Target (UPF0102 protein A2X53_14440, from candidate phyla bacteria): MPTDTRRATGIKGEEEAARFLARCGYAILDKNVRTREGEIDLVAREGKTLVFVEVKTRKDLAGDPPEAAVNTRKQNRLGKLALGYLKLRRLREMPCRFDVVAVIVNNEGGVKAIRHIPNAFSVAAW

Starting binder (a 67-residue minibinder): MKKFQWLVLLPESDDGFILEIPAKDEEDSRKIFAELKKNNKVKYKVGDFKFIAYFDEKKKRYVVEEL

This is the structural model for those sequences.
């Protein structure tokens, strides 16, 4: 499959992240969900906890930036995305978590490594 | 002790809030959330305006009031 193996766009990092999380026992609920506030890469469930996942596809290992909450604006946006998901799925209240999955690909588009960073973002209410 | 986040969508609204609950595990956080839901009032801000939200058990929904 020359288009799947030799091209960086032949494999979506989100599909690889979903397969990875599924192998770890997560239920994959939704992919590429559009809400009023924007898009959510993956929504999964671990036990009874709703897990919102940001997927990053990277070619090189340099620059391991912290994936924790960067600023108040990003935290507010993530919270609104999650609330938009609850509305979309007709849910009222859920325990939740915000994770990052980094899919590191080689030059041929194959998966070199997957890093799962649970609780990468904290979204707090006051 | 771990921290658990609970999302709560306010009725007929795009707005909601997130509670952060220190707890031993998810099951413990669920018990604490259930107790907070009965009697807890959550304060939050939108711009310069302050609000309080609480669950009204008779109406079976959250009520929002401006402070």
């Amino acid at each position: 499959m020359p288009t799947d193996t030799r091209r960086a766009t032949g494999i979506k990092g989100e599909e690889e992240a979903a397969r990875f999380l599924a192998r770890c026992g997560y239920a994959i609920l939704d992919k590429n969900v559009r809400t009023r506030e924007g898009e959510i890469d993956l929504v999964a469930r671990e036990g009874k906890t709703l897990v919102f996942v940001e997927v990053k596809t990277r070619k090189d290992l340099a620059g391991d930036p912290p994936e924790a909450a960067v600023n108040t604006r990003k935290q507010n946006r993530l919270g609104k995305l999650a609330l938009g998901y609850l509305k979309l799925r007709r849910l009222r209240e859920m325990p939740c978590r915000f994770d990052v999955v980094a899919v590191i690909v080689n030059n041929e588009g194959g998966v070199k490594a997957i890093r799962h960073i649970p609780n990468a973002f904290s979204v707090a209410a006051w | 002790m771990k921290k658990f986040q609970w999302l709560v969508l306010l009725p007929e609204s795009d707005d909601g809030f997130i509670l952060e609950i220190p707890a031993k595990d998810e099951e413990d956080s669920r018990k604490i959330f259930a107790e907070l839901k009965k009697n807890n009032k959550v304060k939050y801000k939108v711009g310069d305006f302050k609000f309080i939200a609480y669950f009204d058990e008779k109406k079976k929904r959250y009520v929002v009031e401006e402070l």

The site was an exposed strand edge on the target, around M94–C96, with an adjoining helix and loops. The binder's first strand paired with this edge, while its helix lay against target K48, T49 and E93. All structures and binding effects here were computed, so however plausible, they remain predictions. Mutations always refer to the binder, and each variant was compared with its parent, the best design up to that point.

## Variant 1

Computed against the parent, D14E+K43G+Y44S was roughly flat for binding. Binder loop residue D14 had formed a salt bridge with target K87, and glutamate kept the charge on a longer side chain. K43 and Y44, in the third strand, had only grazed target W126, so shrinking them may have cost little. The variant could not be placed reliably on the target, and the parent was kept.

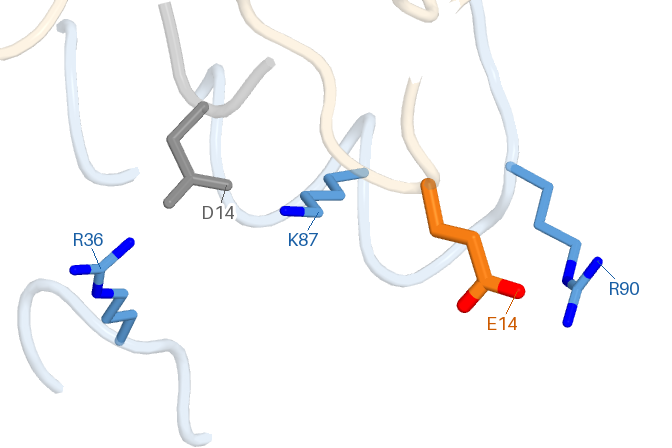
D14E overlaid on the parent's pose near target R36, K87 and R90, with the old side chain gray, the new one orange and target residues blue. Dashes in these pictures mark polar contacts in a single prediction; the text follows the consensus of the predictions, so the two can differ.

## Variant 2

The D15Y+K37M variant's predicted affinity decreased. Binder D15, in a loop, had no stable target contact, whereas K37, in the helix, packed against target E93 and formed a salt bridge with it. Methionine has similar length but no charge, making the lost ion pair a plausible cause, though the variant's pose was uncertain.

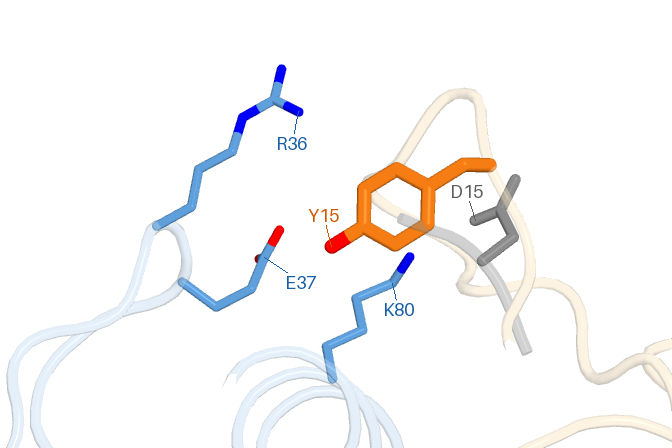
D15Y overlaid on the parent's pose, with target R36, E37 and K80.

## Variant 3

E26R+Y62N seemed to diminish affinity in the model. Binder helix residue E26 had hydrogen-bonded to target T49, including its backbone, while Y62, in the fifth strand, only brushed target E93. Arginine may have lost those bonds and brought positive charge toward target K48, but no dependable pose was available to confirm this.

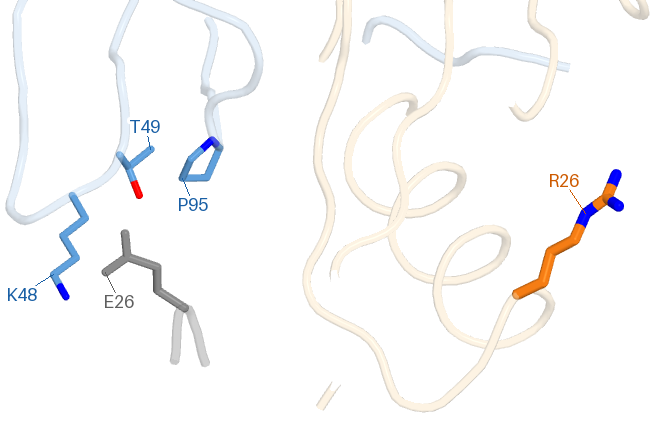
E26R overlaid on the parent's pose, with target K48, T49 and P95.

## Variant 4

L7N+Y44R was predicted to impair binding. Binder L7, in the first strand, had packed into a hydrophobic pocket formed by target F52, A82, L83, L86 and C96, and its backbone bonded to M94. Burying a polar amide there would be costly, which seemed a likelier cause than the change at peripheral Y44. How the variant sat on the target was unresolved.

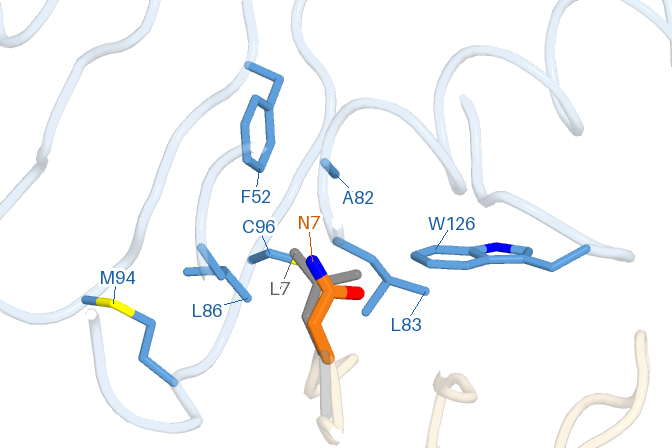
L7N with target F52, A82, L83, L86, M94 and C96.

## Variant 5

Relative to the parent, Q5N+E26K was computed to be negative for binding. Binder Q5 had paired its backbone with target C96, packed against V123 and hydrogen-bonded to the V123 backbone. Asparagine, one carbon shorter, might not reach as far. Lysine at 26, like arginine, could not accept hydrogen bonds from target T49. Without a trustworthy pose, both explanations were tentative.

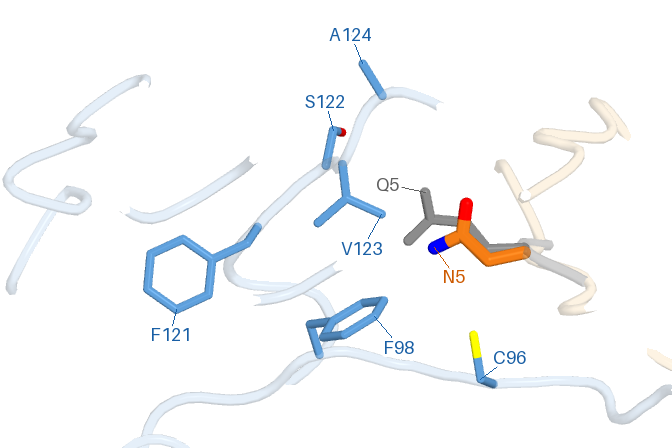
Q5N with target C96, F98, F121, S122 and V123.

## Variant 6

Modelled affinity fell for W6F+R30W. Binder W6, in the first strand, had covered target M94 and P95, and phenylalanine offered a smaller ring. R30, in the helix, had packed against target K48 despite their like charges. Tryptophan removed that charge but added bulk. The binder's placement was unclear, and the two effects could not be separated.

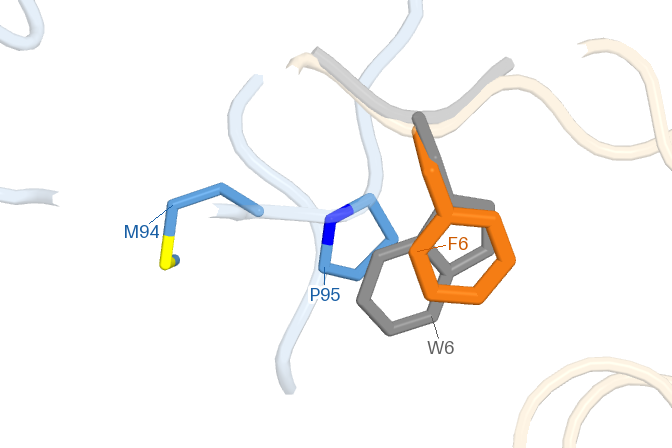
W6F with target M94 and P95.

## Variant 7

F17M+R30F seemed to enhance predicted affinity greatly. Binder F30 kept the packing against target K48 and added P95. A neutral ring probably suited the lysine's aliphatic stem and the proline, while relieving charge repulsion. In the second strand, F17 had barely reached target L83, whereas M17 packed against W126.

Elsewhere, binder I18 gained contact with target G79, and E26 lost its bond to the T49 backbone. Neither mutation was tested alone, so the credit was shared. This variant became the parent.

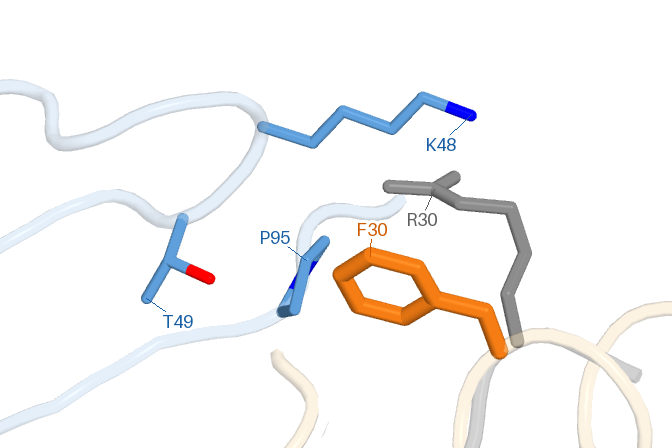
R30F with target K48, T49 and P95.

## Variant 8

W6E+E26Y appeared to impair binding severely in the prediction. Glutamate replaced the large ring covering target M94 and P95 with a charge poorly suited to that nonpolar surface. Tyrosine replaced the binder side chain that bonded to target T49 with a bulky, rigid one. Either could have mattered, and no reliable pose emerged.

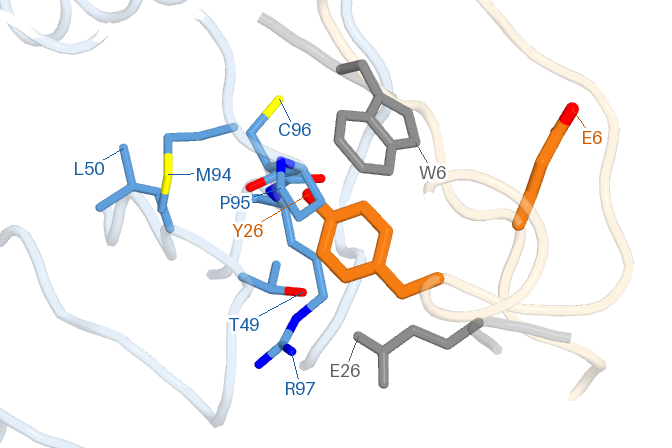
W6E and E26Y overlaid on the parent's pose, with target T49, L50, M94, P95, C96 and R97.

## Variant 9

Computed against the parent, E26L+F33Y was positive for binding. Binder L26 gave up the hydrogen bond to target T49 and packed against P95, which W6 and F30 also contacted. The polar bond was evidently dispensable, and a modest aliphatic side chain may have completed this hydrophobic cluster better than the charged or aromatic ones tried earlier.

Further along the helix, Y33 packed against target E93 as F33 had. Binder W6 gained contact with E93 while V8 lost it. Both mutations were carried forward.

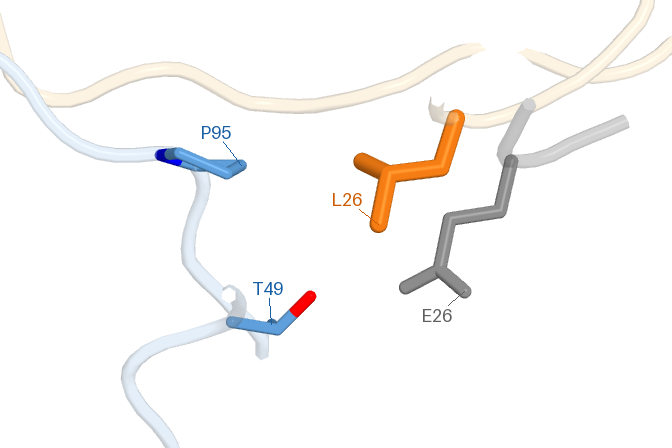
E26L with target T49 and P95.

## Variant 10

The W6F+M17H variant's predicted affinity dropped sharply. Binder W6 had spanned target E93, M94 and P95, a stretch that phenylalanine would probably cover less fully. M17 only grazed target L83 in this parent, so its contacts gave little reason for histidine to matter. The variant's pose was too uncertain to interpret.

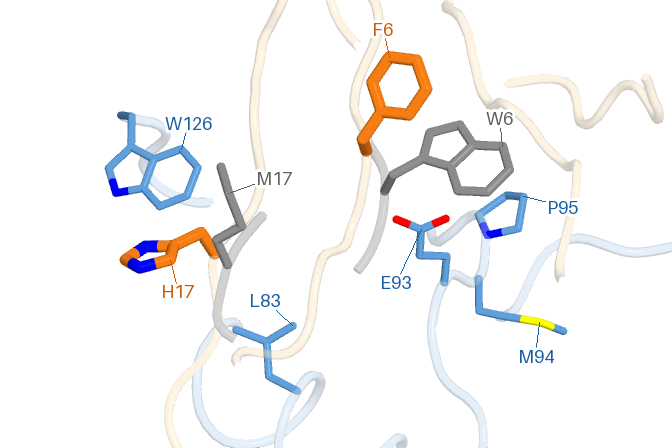
W6F and M17H with target L83, E93, M94, P95 and W126.

## Variant 11

L7F+G16N seemed to diminish modelled affinity greatly. Phenylalanine kept binder position 7 hydrophobic but may have been too large for the pocket between target F52 and the helix. Together with L7N, this suggested that both size and polarity mattered. However, G16 in the binder's second strand, which lightly touched target L83 and W126, also gained a side chain, and the variant had no convincing pose.

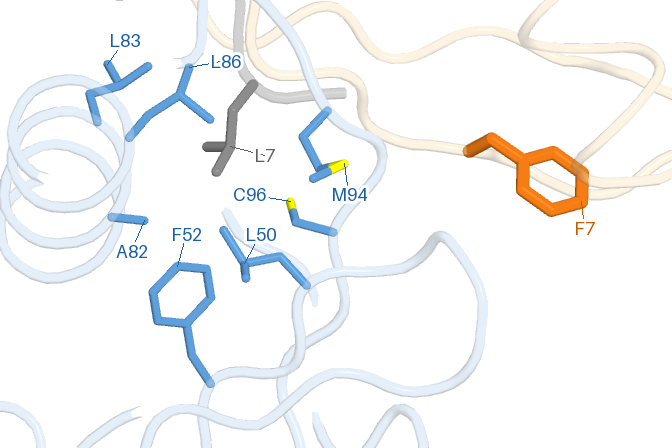
L7F overlaid on the parent's pose, with target F52, A82, L83, L86, M94 and C96.

## Variant 12

L9K+D14Q+Y33H was predicted to improve binding. Binder L9, in the first strand, had packed against target L86, K87 and R92 and hydrogen-bonded to R92 through its backbone. K9 kept L86, packed against E93, and formed hydrogen bonds to the L91 backbone and from its own backbone to E93. Lysine plausibly fitted because it combines a nonpolar stem with a donor at the tip.

Binder H33 kept the packing against target E93 and added a hydrogen bond. Q14 barely reached target K87, to which the D14 backbone had bonded. Binder V8 and K37 also gained packing against E93, and I18 against L83. The three mutations, whose separate contributions were unknown, entered the parent together.

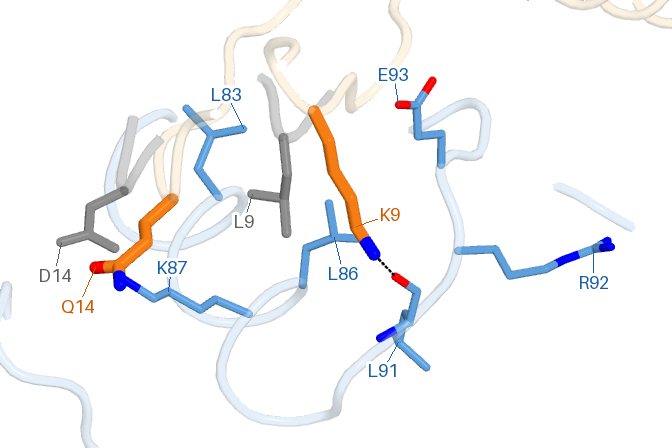
L9K and D14Q with target L83, L86, K87, L91, R92 and E93.

## Variant 13

Relative to the parent, W6Y+V8S was computed to be strongly negative for binding. Tyrosine offered less ring surface than tryptophan for target E93, M94 and P95. Serine reduced the side chain that packed against E93, and it favors strands less than valine does. Both may have weakened the binder's first strand, although no firm pose was obtained.

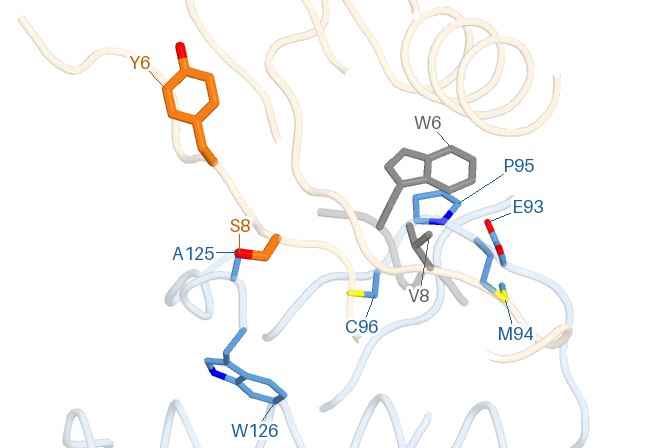
W6Y and V8S overlaid on the parent's pose, with target E93, M94, P95 and C96.

## Variant 14

Predicted affinity declined for W6F+K9I. Binder F6 packed only against target P95, losing E93 and M94, which supported the idea that this position needed the larger ring. I9 resembled the original leucine, packing against target L86, K87 and R92 and bonding to R92, but lost lysine's bonds to L91 and E93. The binder Q14 backbone gained a bond to target K87, apparently too little to compensate.

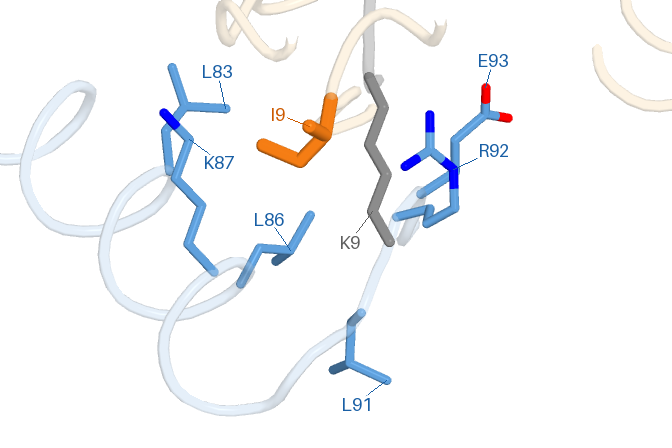
K9I with target L83, L86, K87, L91, R92 and E93.

## Variant 15

V8K+I18L seemed to diminish affinity substantially in the model. Binder I18, in the second strand, had packed against target G79, L83, F98 and V123. Leucine has the same volume but branches differently, which could have spoiled a close fit. Lysine at 8 might have been expected to suit target E93, but it replaced a strand-favoring valine already packed there. Lacking a credible pose, the cause stayed open.

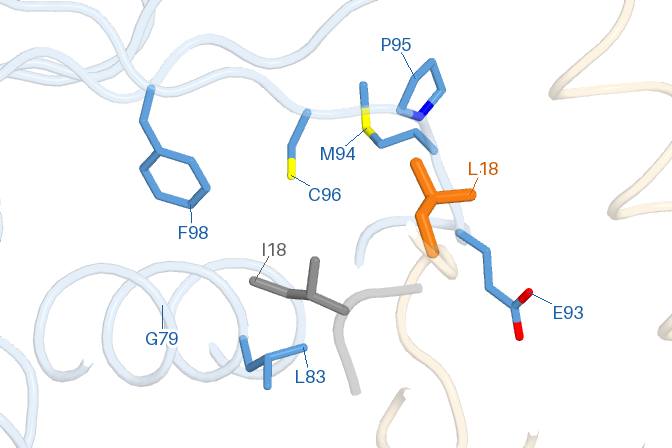
I18L overlaid on the parent's pose, with target G79, L83, M94, C96 and F98.

## Variant 16

K9L+M17F+F30R was predicted to impair binding severely. All three mutations restored starting residues. Binder R30 lost the packing against target P95 and again placed a positive charge beside K48. L9 returned to target L86, K87 and R92, giving up the bonds to L91 and E93, while F17, like M17, made only glancing contacts.

Binder I18 lost contact with target L83, and the Q14 backbone gained a bond to K87. The contacts pointed more to positions 30 and 9 than to 17, without isolating either.

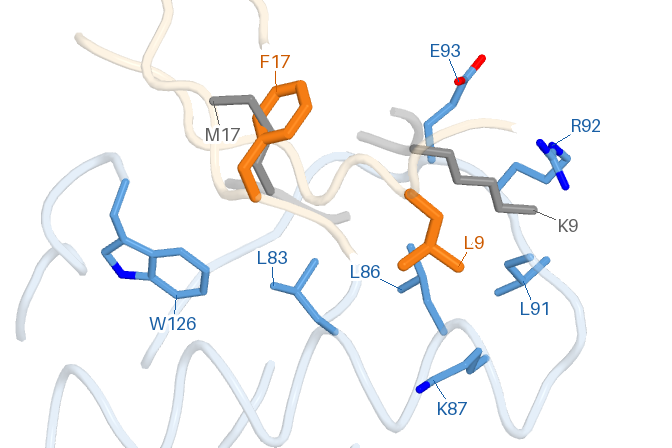
K9L and M17F with target L83, L86, K87, L91, R92, E93 and W126.

## Final design

The best design was variant 12, carrying L9K+D14Q+F17M+E26L+R30F+F33H. It was predicted to bind far better than the starting binder, with a confidently modelled interface.

Final sequence: MKKFQWLVKLPESQDGMILEIPAKDLEDSFKIHAELKKNNKVKYKVGDFKFIAYFDEKKKRYVVEEL

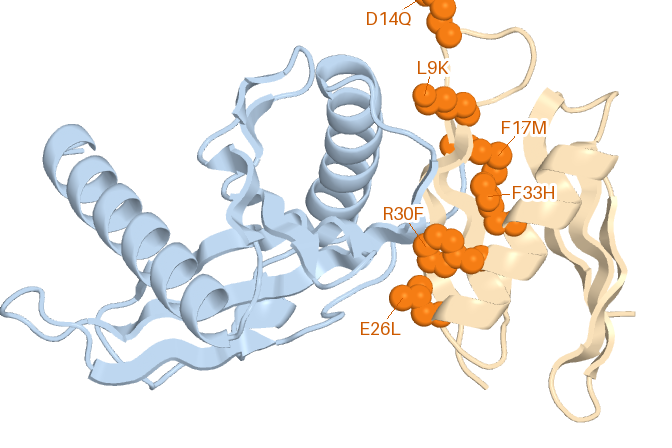
The final complex, with the target pale blue, the binder pale orange and side chains that differ from the start as orange spheres.

The predictions favored a binder strand paired with target M94 and C96, with Q5 reaching the V123 backbone, tryptophan at 6 covering E93–P95, and leucine at 7 filling the pocket beside F52. Binder I18 supplied further hydrophobic packing against target G79, L83, F98 and V123. On the binder helix, leucine at 26 and phenylalanine at 30 suited target P95. Target E93 was best served by packing from binder V8 and polar contacts from K9, H33 and K37, with K9 also bonding to the target L91 backbone.

The predictions disfavored variants with smaller or charged residues at binder position 6, polar or bulkier ones at 7, positive charge at 26 or 30 near target K48, or no charge at 37. Even conservative changes at 5 and 18 accompanied predicted losses. Because every variant combined mutations, these preferences were inferences rather than single-residue effects.